Researcher: The target is an archaeal AMP-binding protein, or possibly one domain of it: MMLKAAKEYDLSSLRLIVTAGEMLGTGLYHRLRRLIPNAQIIEHLGCTESFHAICSNVPGNVKPGSIGLELSCYNVKIFDGINECPPNVLGKLAFCGPVGRYIPEKNVQKWNYTGDIAYKDSEGFIWYVSRNDNMIKTAGYLVSPHEIENILQLCHFVSEVMVIGVPDPMIGQKIRAYVVLDNQCNPSETFKKGLINFAKSKLACYKVPEDIEFVRSIPKNERGKISRKHPSGTNQL

The starting binder is this nanobody: QVQLVESGGGLVQPGRSLRLSCAASGYTISDNESAWYRQAPGKQRELVASITGNGDTNYADSVKGRFTISRDNGKNTVYLQMNSLKPEDTAVYYCNVDFGLYWGQGTQVTVSS

Predicted structure:
Amino acid sequence: MMLKAAKEYDLSSLRLIVTAGEMLGTGLYHRLRRLIPNAQIIEHLGCTESFHAICSNVPGNVKPGSIGLELSCYNVKIFDGINECPPNVLGKLAFCGPVGRYIPEKNVQKWNYTGDIAYKDSEGFIWYVSRNDNMIKTAGYLVSPHEIENILQLCHFVSEVMVIGVPDPMIGQKIRAYVVLDNQCNPSETFKKGLINFAKSKLACYKVPEDIEFVRSIPKNERGKISRKHPSGTNQL
Amino acid sequence: QVQLVESGGGLVQPGRSLRLSCAASGYTISDNESAWYRQAPGKQRELVASITGNGDTNYADSVKGRFTISRDNGKNTVYLQMNSLKPEDTAVYYCNVDFGLYWGQGTQVTVSS
């Protein structure tokens, strides 16, 4: 959308683009770099409860796909219970701030849990995985809907995708994908099987969707973010 | 630069066979998804057959048992063997890779008596 419009306008004076709310894929990052070579592209995490960014990629220190480093006024950690996770281990994202403030009553930092699952790499960059309540618990595995969505979006015909866990009495949850196809692509059982086969070629077997449902649109909240609610029956194709 | 060159189309009688070929250059068939689509006049383009990088195949119900997708990695070529052709199979057949990323120009298949 923005890439098509950018060809019609002179963007040479643009110096900084900040993205929030949704992850910027590596491919989209490179396309934006080519169109706005004089601007820095940064991604950051904010949440409604804080009204503030707590992590950001900064000009000159960006890892595409990450939400960047903790900002200097915050301390950001990944927890498993009361213990901080080692690098590259998934856990619950938490923050406190401002950094270095004294908390007189307990002499203990009070952590604010964002409700997100993430990990911190060995260089301190934070990588968002999913909302904690969006994680799919299937057959004893924790599976990120975001990971599956990213793989399915590699398919050129896939316009939008939402992955959720659906209750299943045998394995806890089964994985279902809701897919909006490009309007030039005819939804069919044949194409559904093709997408499942593609997912099998890229994902561990327990992460492959059990079913794919073609829909007209993906449910969004008031802010335009995916709500991860089951689409209504009238949305089906 | 990627090129997909289809060949093997033509006019045939019902019940006969054709083999379509799609030779790729600048793109490695063995690593990725390849597919054959077809489009009859006045109709939407439909997926006929696909093959993944690991060799899983998939067919439209209308061609299952009659058509076979395969590839030769040494020749960097994907094939569609079309047996027991019917007039309903008349269409332009397109080679495609990576779910619509690269397309051939198409080859006409006409099945009539």
């Amino acid at each position: 959308m923005m890439l098509k419009a950018a060809k019609e306008y002179d963007l040479s004076s643009l110096r900084l683009i900040v993205t929030a709310g949704e992850m910027l894929g590596t491919g989209l990052y490179h396309r934006l770099r080519r169109l706005i070579p004089n601007a820095q592209i940064i991604e950051h995490l904010g949440c409604t409860e804080s009204f503030h960014a707590i992590c950001s990629n900064v000009p000159g220190n960006v890892k595409p796909g990450s939400i960047g480093l903790e900002l200097s006024c915050y301390n950001v950690k990944i927890f498993d219970g009361i213990n901080e996770c080692p690098p590259n281990v998934l856990g619950k994202l938490a923050f406190c701030g401002p950094v270095g403030r004294y908390i007189p009553e307990k002499n203990v930092q009070k952590w604010n849990y964002t409700g997100d699952i993430a990990y911190k790499d060995s260089e301190g960059f934070i990588w968002y995985v999913s909302r904690n309540d969006n994680m799919i618990k299937t057959a004893g595995y924790l599976v990120s809907p975001h990971e599956i969505e990213n793989i399915l979006q590699l398919c050129h015909f896939v316009s939008e995708v939402m992955v959720i866990g659906v209750p299943d009495p045998m394995i806890g949850q089964k994985i279902r994908a809701y897919v909006v196809l490009d309007n030039q692509c005819n939804p069919s059982e044949t194409f559904k099987k093709g997408l499942i086969n593609f997912a099998k070629s890229k994902l561990a077997c327990y992460k492959v969707p059990e079913d794919i449902e073609f829909v007209r649109s993906i449910p969004k909240n008031e802010r335009g973010k995916i709500s991860r609610k089951h689409p209504s029956g009238t949305n089906q194709l | 630069q990627v090129q997909l060159v289809e060949s093997g189309g033509g006019l045939v009688q019902p019940g006969r066979s054709l083999r379509l070929s799609c030779a790729a250059s600048g793109y490695t068939i063995s690593d990725n998804e390849s597919a054959w689509y077809r489009q009859a006049p006045g109709k939407q383009r439909e997926l006929v057959a696909s093959i993944t990088g690991n060799g899983d195949t998939n067919y439209a119900d209308s061609v299952k048992g009659r058509f076979t997708i395969s590839r030769d990695n040494g020749k960097n070529t994907v094939y569609l063997q079309m047996n027991s052709l019917k007039p309903e199979d008349t269409a332009v057949y397109y080679c495609n890779v990576d779910f619509g990323l690269y397309w051939g120009q198409g080859t006409q298949v006409t099945v009539s008596s």

With each chain numbered sequentially, how does it sit?

Modeller: All the structures and binding outcomes here are computed predictions, with no experimental measurement behind them. The nanobody covers a helix and neighbouring loops. Its CDR3 residue F99 nestles among the target's C155, F191, L195 and F198. From the framework, Y37 and W103 meet target F157, while L47 rests on T190 and F191. In CDR2, T52 and N58 lie along the helix.

Researcher: Besides that packing, binder F99 shares a backbone hydrogen bond with target F157. What does F to D at position 99 do?

Modeller: It gives a poorer predicted binder, with no reliable placement on the target. Aspartate probably pays heavily to bring its charge out of water into such greasy surroundings.

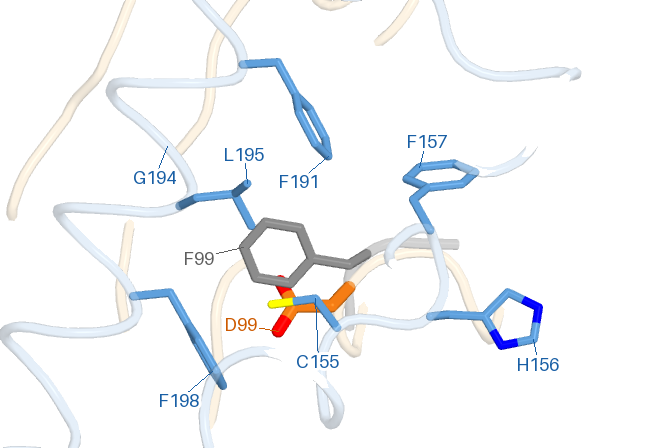
F to D at 99, overlaid on the earlier pose, with the old side chain gray, the new one orange and target residues including F191, L195 and F198 blue. Throughout, dashed lines are the polar contacts of just the one model drawn; the text goes by what most predictions agree on, which may be fewer bonds.

Researcher: In CDR2, S50 just grazes target G194. What about S to K at position 50?

Modeller: This variant is a poorer predicted binder than the start. Its position is uncertain, but a long, charged lysine may fit badly so near the helix and the target's K193.

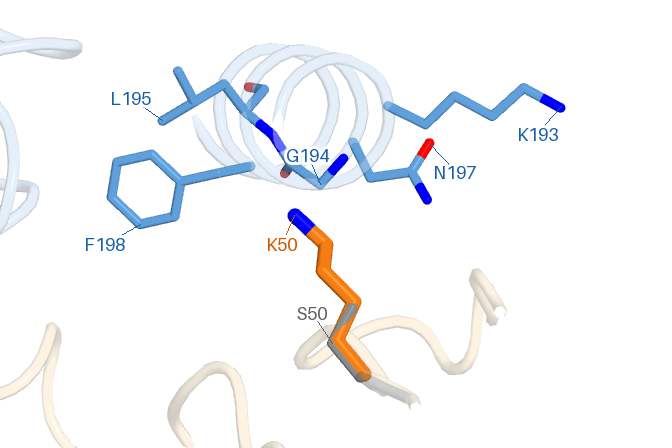
S to K at 50, overlaid on the earlier pose beside target K193, G194 and N197.

Researcher: Binder N58 hydrogen-bonds to the backbone of target T190 and leans on K193. And N to W at position 58?

Modeller: The result is a poorer predicted binder that finds no convincing pose. Tryptophan's bulky ring probably cannot reproduce the small amide's hydrogen bond.

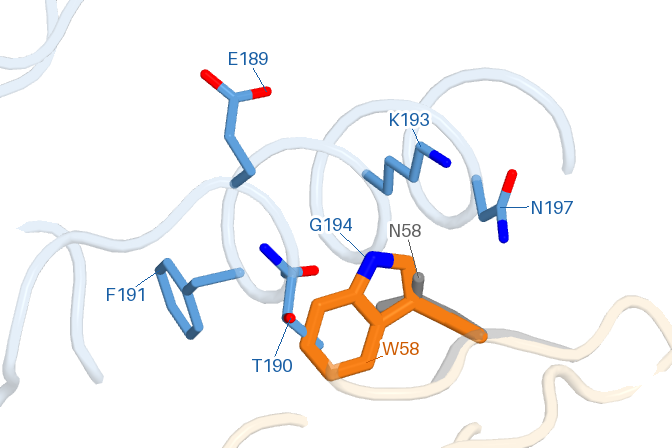
N to W at 58, overlaid on the earlier pose near target T190 and K193.

Researcher: G100 in CDR3 brushes target H156 and F157. How does G to N at position 100 fare?

Modeller: It is a poorer predicted binder, so the start remains the running best. There is no dependable pose to interpret, though the loop may need glycine's small size or backbone freedom.

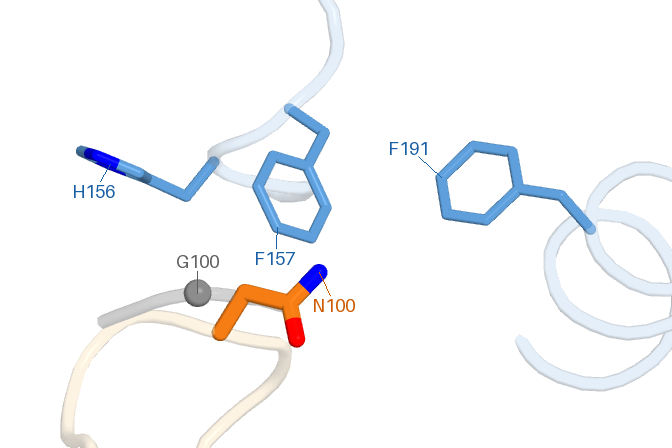
G to N at 100, overlaid on the earlier pose by target H156, F157 and F191.

Researcher: Its neighbour L101 makes only glancing contact with target H156. What happens with L to P at position 101?

Modeller: That makes a better predicted binder and becomes the running best. Proline sits against H156, and binder F99's backbone hydrogen bond moves from target F157 to H156. In the framework, Q44 gains a hydrogen bond to the backbone of target N183, and R45 pairs backbone to backbone with N186. Proline restricts the chain, so it may hold CDR3 in a shape that seats the whole nanobody better.

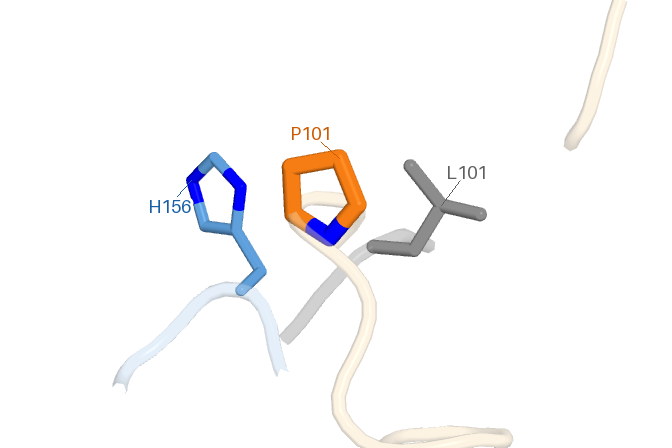
L to P at 101, beside target H156.

Researcher: With proline kept, binder F99 touches target C155, F157, F191, G194, L195 and F198. What about F to A at position 99?

Modeller: Alanine makes a far poorer predicted binder, without a trustworthy pose. A methyl group presumably leaves most of the ring's space empty.

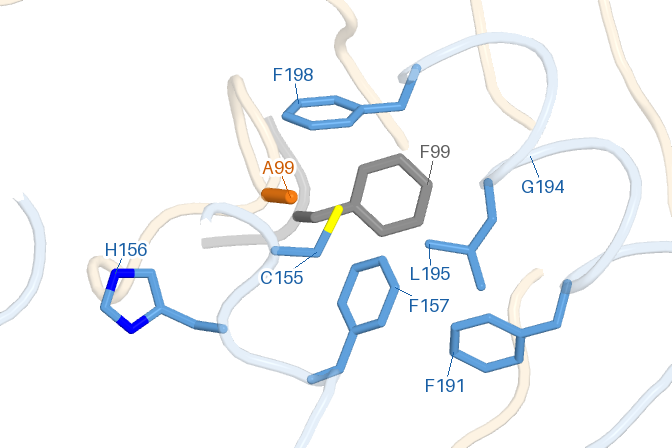
F to A at 99, among target C155, F191, L195 and F198.

Researcher: Binder P101 rests against target H156. What follows from P to G at position 101?

Modeller: The variant is a poorer predicted binder than the running best. Glycine hardly reaches H156. Binder D98 gains a hydrogen bond to H156, and F99 regains its backbone bond to F157 but leaves F191. The framework bonds from Q44 to target N183 and from R45 to N186 also go. A more flexible loop plausibly undoes what proline had organised.

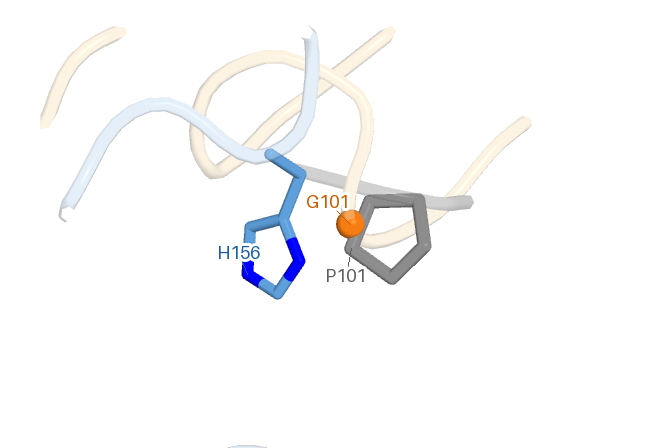
P to G at 101, next to target H156.

Researcher: And F to I at position 99, swapping the ring that lies among target F191, L195 and F198 for another hydrophobic group?

Modeller: This is a much poorer predicted binder, and its placement is unresolved. Hydrophobicity alone seems insufficient: the shorter, branched isoleucine probably cannot fill a space suited to a flat ring.

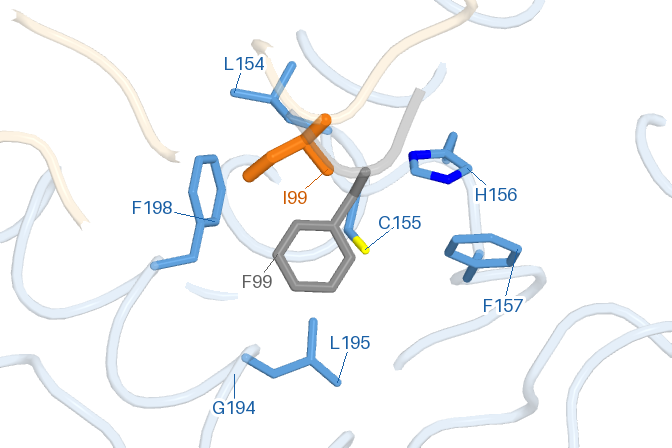
F to I at 99, with target C155, F157, L195 and F198.

Researcher: Back at binder N58, which bonds to target T190 and touches K193, what does N to S at position 58 give?

Modeller: A far poorer predicted binder, with no settled pose. Serine can hydrogen-bond but may be too short to reach. Taken with tryptophan, this suggests that asparagine's length and geometry matter.

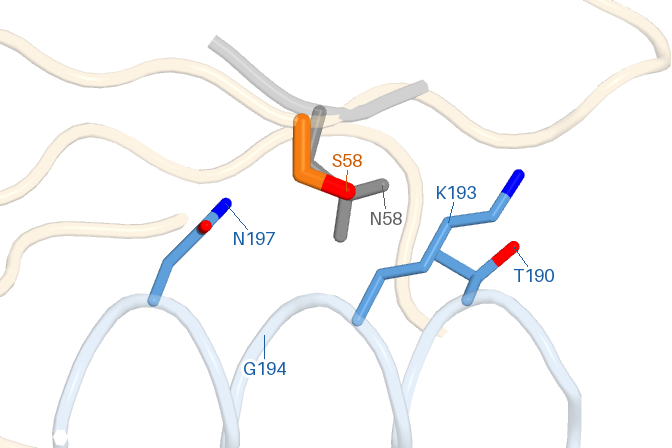
N to S at 58, near target T190, K193 and N197.

Researcher: How about F to N at position 99, putting a neutral amide where the ring meets target F191 and F198?

Modeller: It comes out a far poorer predicted binder and cannot be placed with confidence. Even without a charge, a small polar group appears ill suited to this hydrophobic patch.

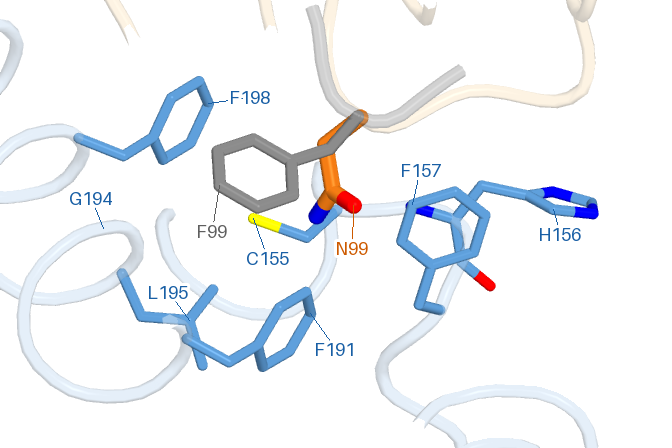
F to N at 99, overlaid on the earlier pose among target F191, L195 and F198.

Researcher: And F to G at position 99, removing the side chain from those same target residues?

Modeller: Glycine also yields a far poorer predicted binder, lacking any clear pose. It could still form a backbone hydrogen bond, so the likelier loss is the ring's packing, perhaps compounded by a looser loop.

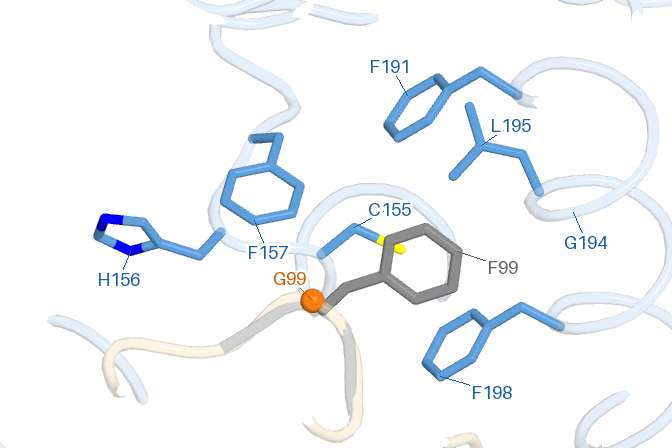
F to G at 99, overlaid on the earlier pose by target C155, F191 and F198.

Researcher: N32 in CDR1 has no lasting contact with the target. What does N to R at position 32 do?

Modeller: The swap produces a better predicted binder and joins P101 in the running best. Arginine makes no steady contact either, but binder E33 now hydrogen-bonds to the backbone of target F198, and binder D98 presses against that residue. The effect looks indirect, possibly through a shift in the loops.

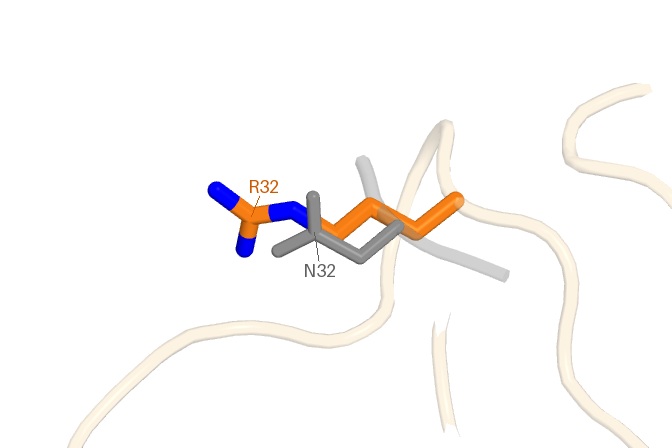
N to R at 32, with no target residue close enough to draw.

Researcher: S34, also in CDR1, likewise lacks a steady target contact. What about S to M at position 34?

Modeller: It is a better predicted binder and is carried forward. Methionine does not engage the target itself. Binder Q44 trades a hydrogen bond to the backbone of target C185 for one to N186, and binder E46 settles against N186. R32 also comes near target K202, a normally unfavourable pairing of like charges. Methionine may alter packing within the nanobody, but the contacts do not establish the cause.

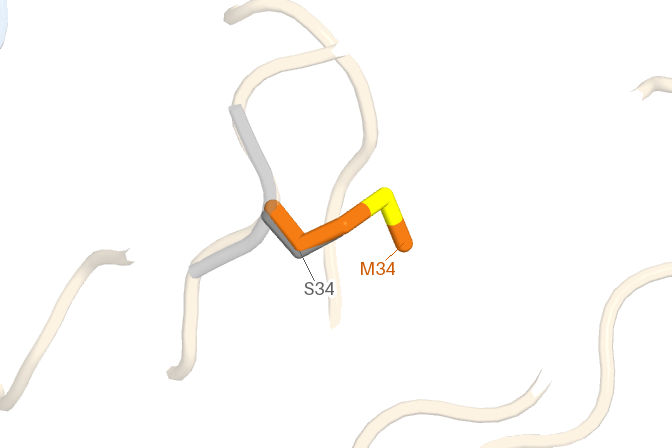
S to M at 34, with no target residue within drawing range.

Researcher: On that background, what comes of P to H at position 101, where proline lies against target H156?

Modeller: Histidine makes a far poorer predicted binder. It still contacts H156, and binder F99 regains its backbone bond to target F157. However, binder E33 loses its bond to F198 and Y37 comes off F157, while R32 moves away from K202. Touching H156 seems insufficient, which again points to proline's control of loop shape.

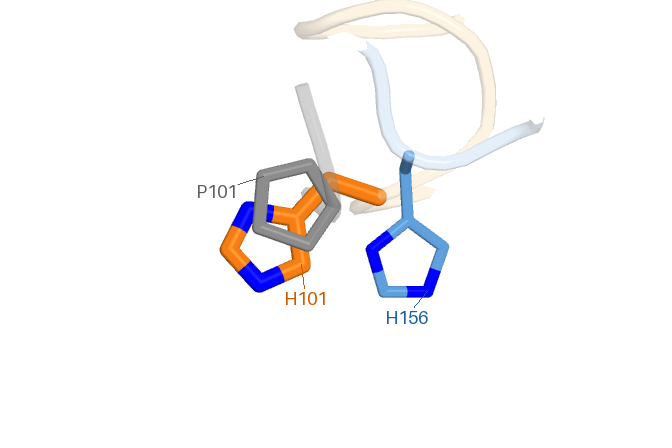
P to H at 101, alongside target H156.

Researcher: Which design is best overall?

Modeller: The one combining L to P at position 101, N to R at position 32 and S to M at position 34: QVQLVESGGGLVQPGRSLRLSCAASGYTISDREMAWYRQAPGKQRELVASITGNGDTNYADSVKGRFTISRDNGKNTVYLQMNSLKPEDTAVYYCNVDFGPYWGQGTQVTVSS

It is a far better predicted binder than the start, although confidence in its modelled interface is only moderate.

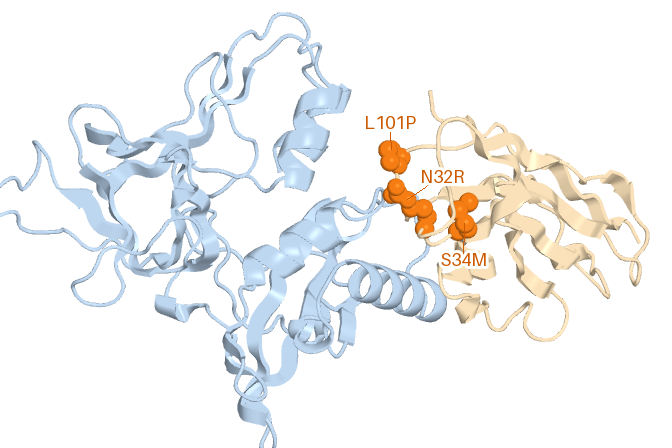
The whole final complex, with the target pale blue, the binder pale orange and side chains that differ from the start as orange spheres.

Researcher: What does this target want from a binder?

Modeller: The predictions favor phenylalanine at binder position 99, filling the hydrophobic patch around target C155, F191, L195 and F198. They favor asparagine at 58, reaching the backbone of target T190, and glycine at 100 followed by proline at 101, probably to shape CDR3 beside target H156.

The framework shares the interface: aromatic Y37 and W103 cover target F157, L47 meets T190 and F191, and Q44 and R45 hydrogen-bond along the target loop from N183 to N186. Those positions are not varied, so their tolerance is unknown. Arginine at 32 and methionine at 34 appear to help indirectly.

The predictions argue against smaller, branched or polar replacements at 99, tryptophan or serine at 58, lysine at 50, asparagine at 100, and leucine, glycine or histidine in place of proline at 101.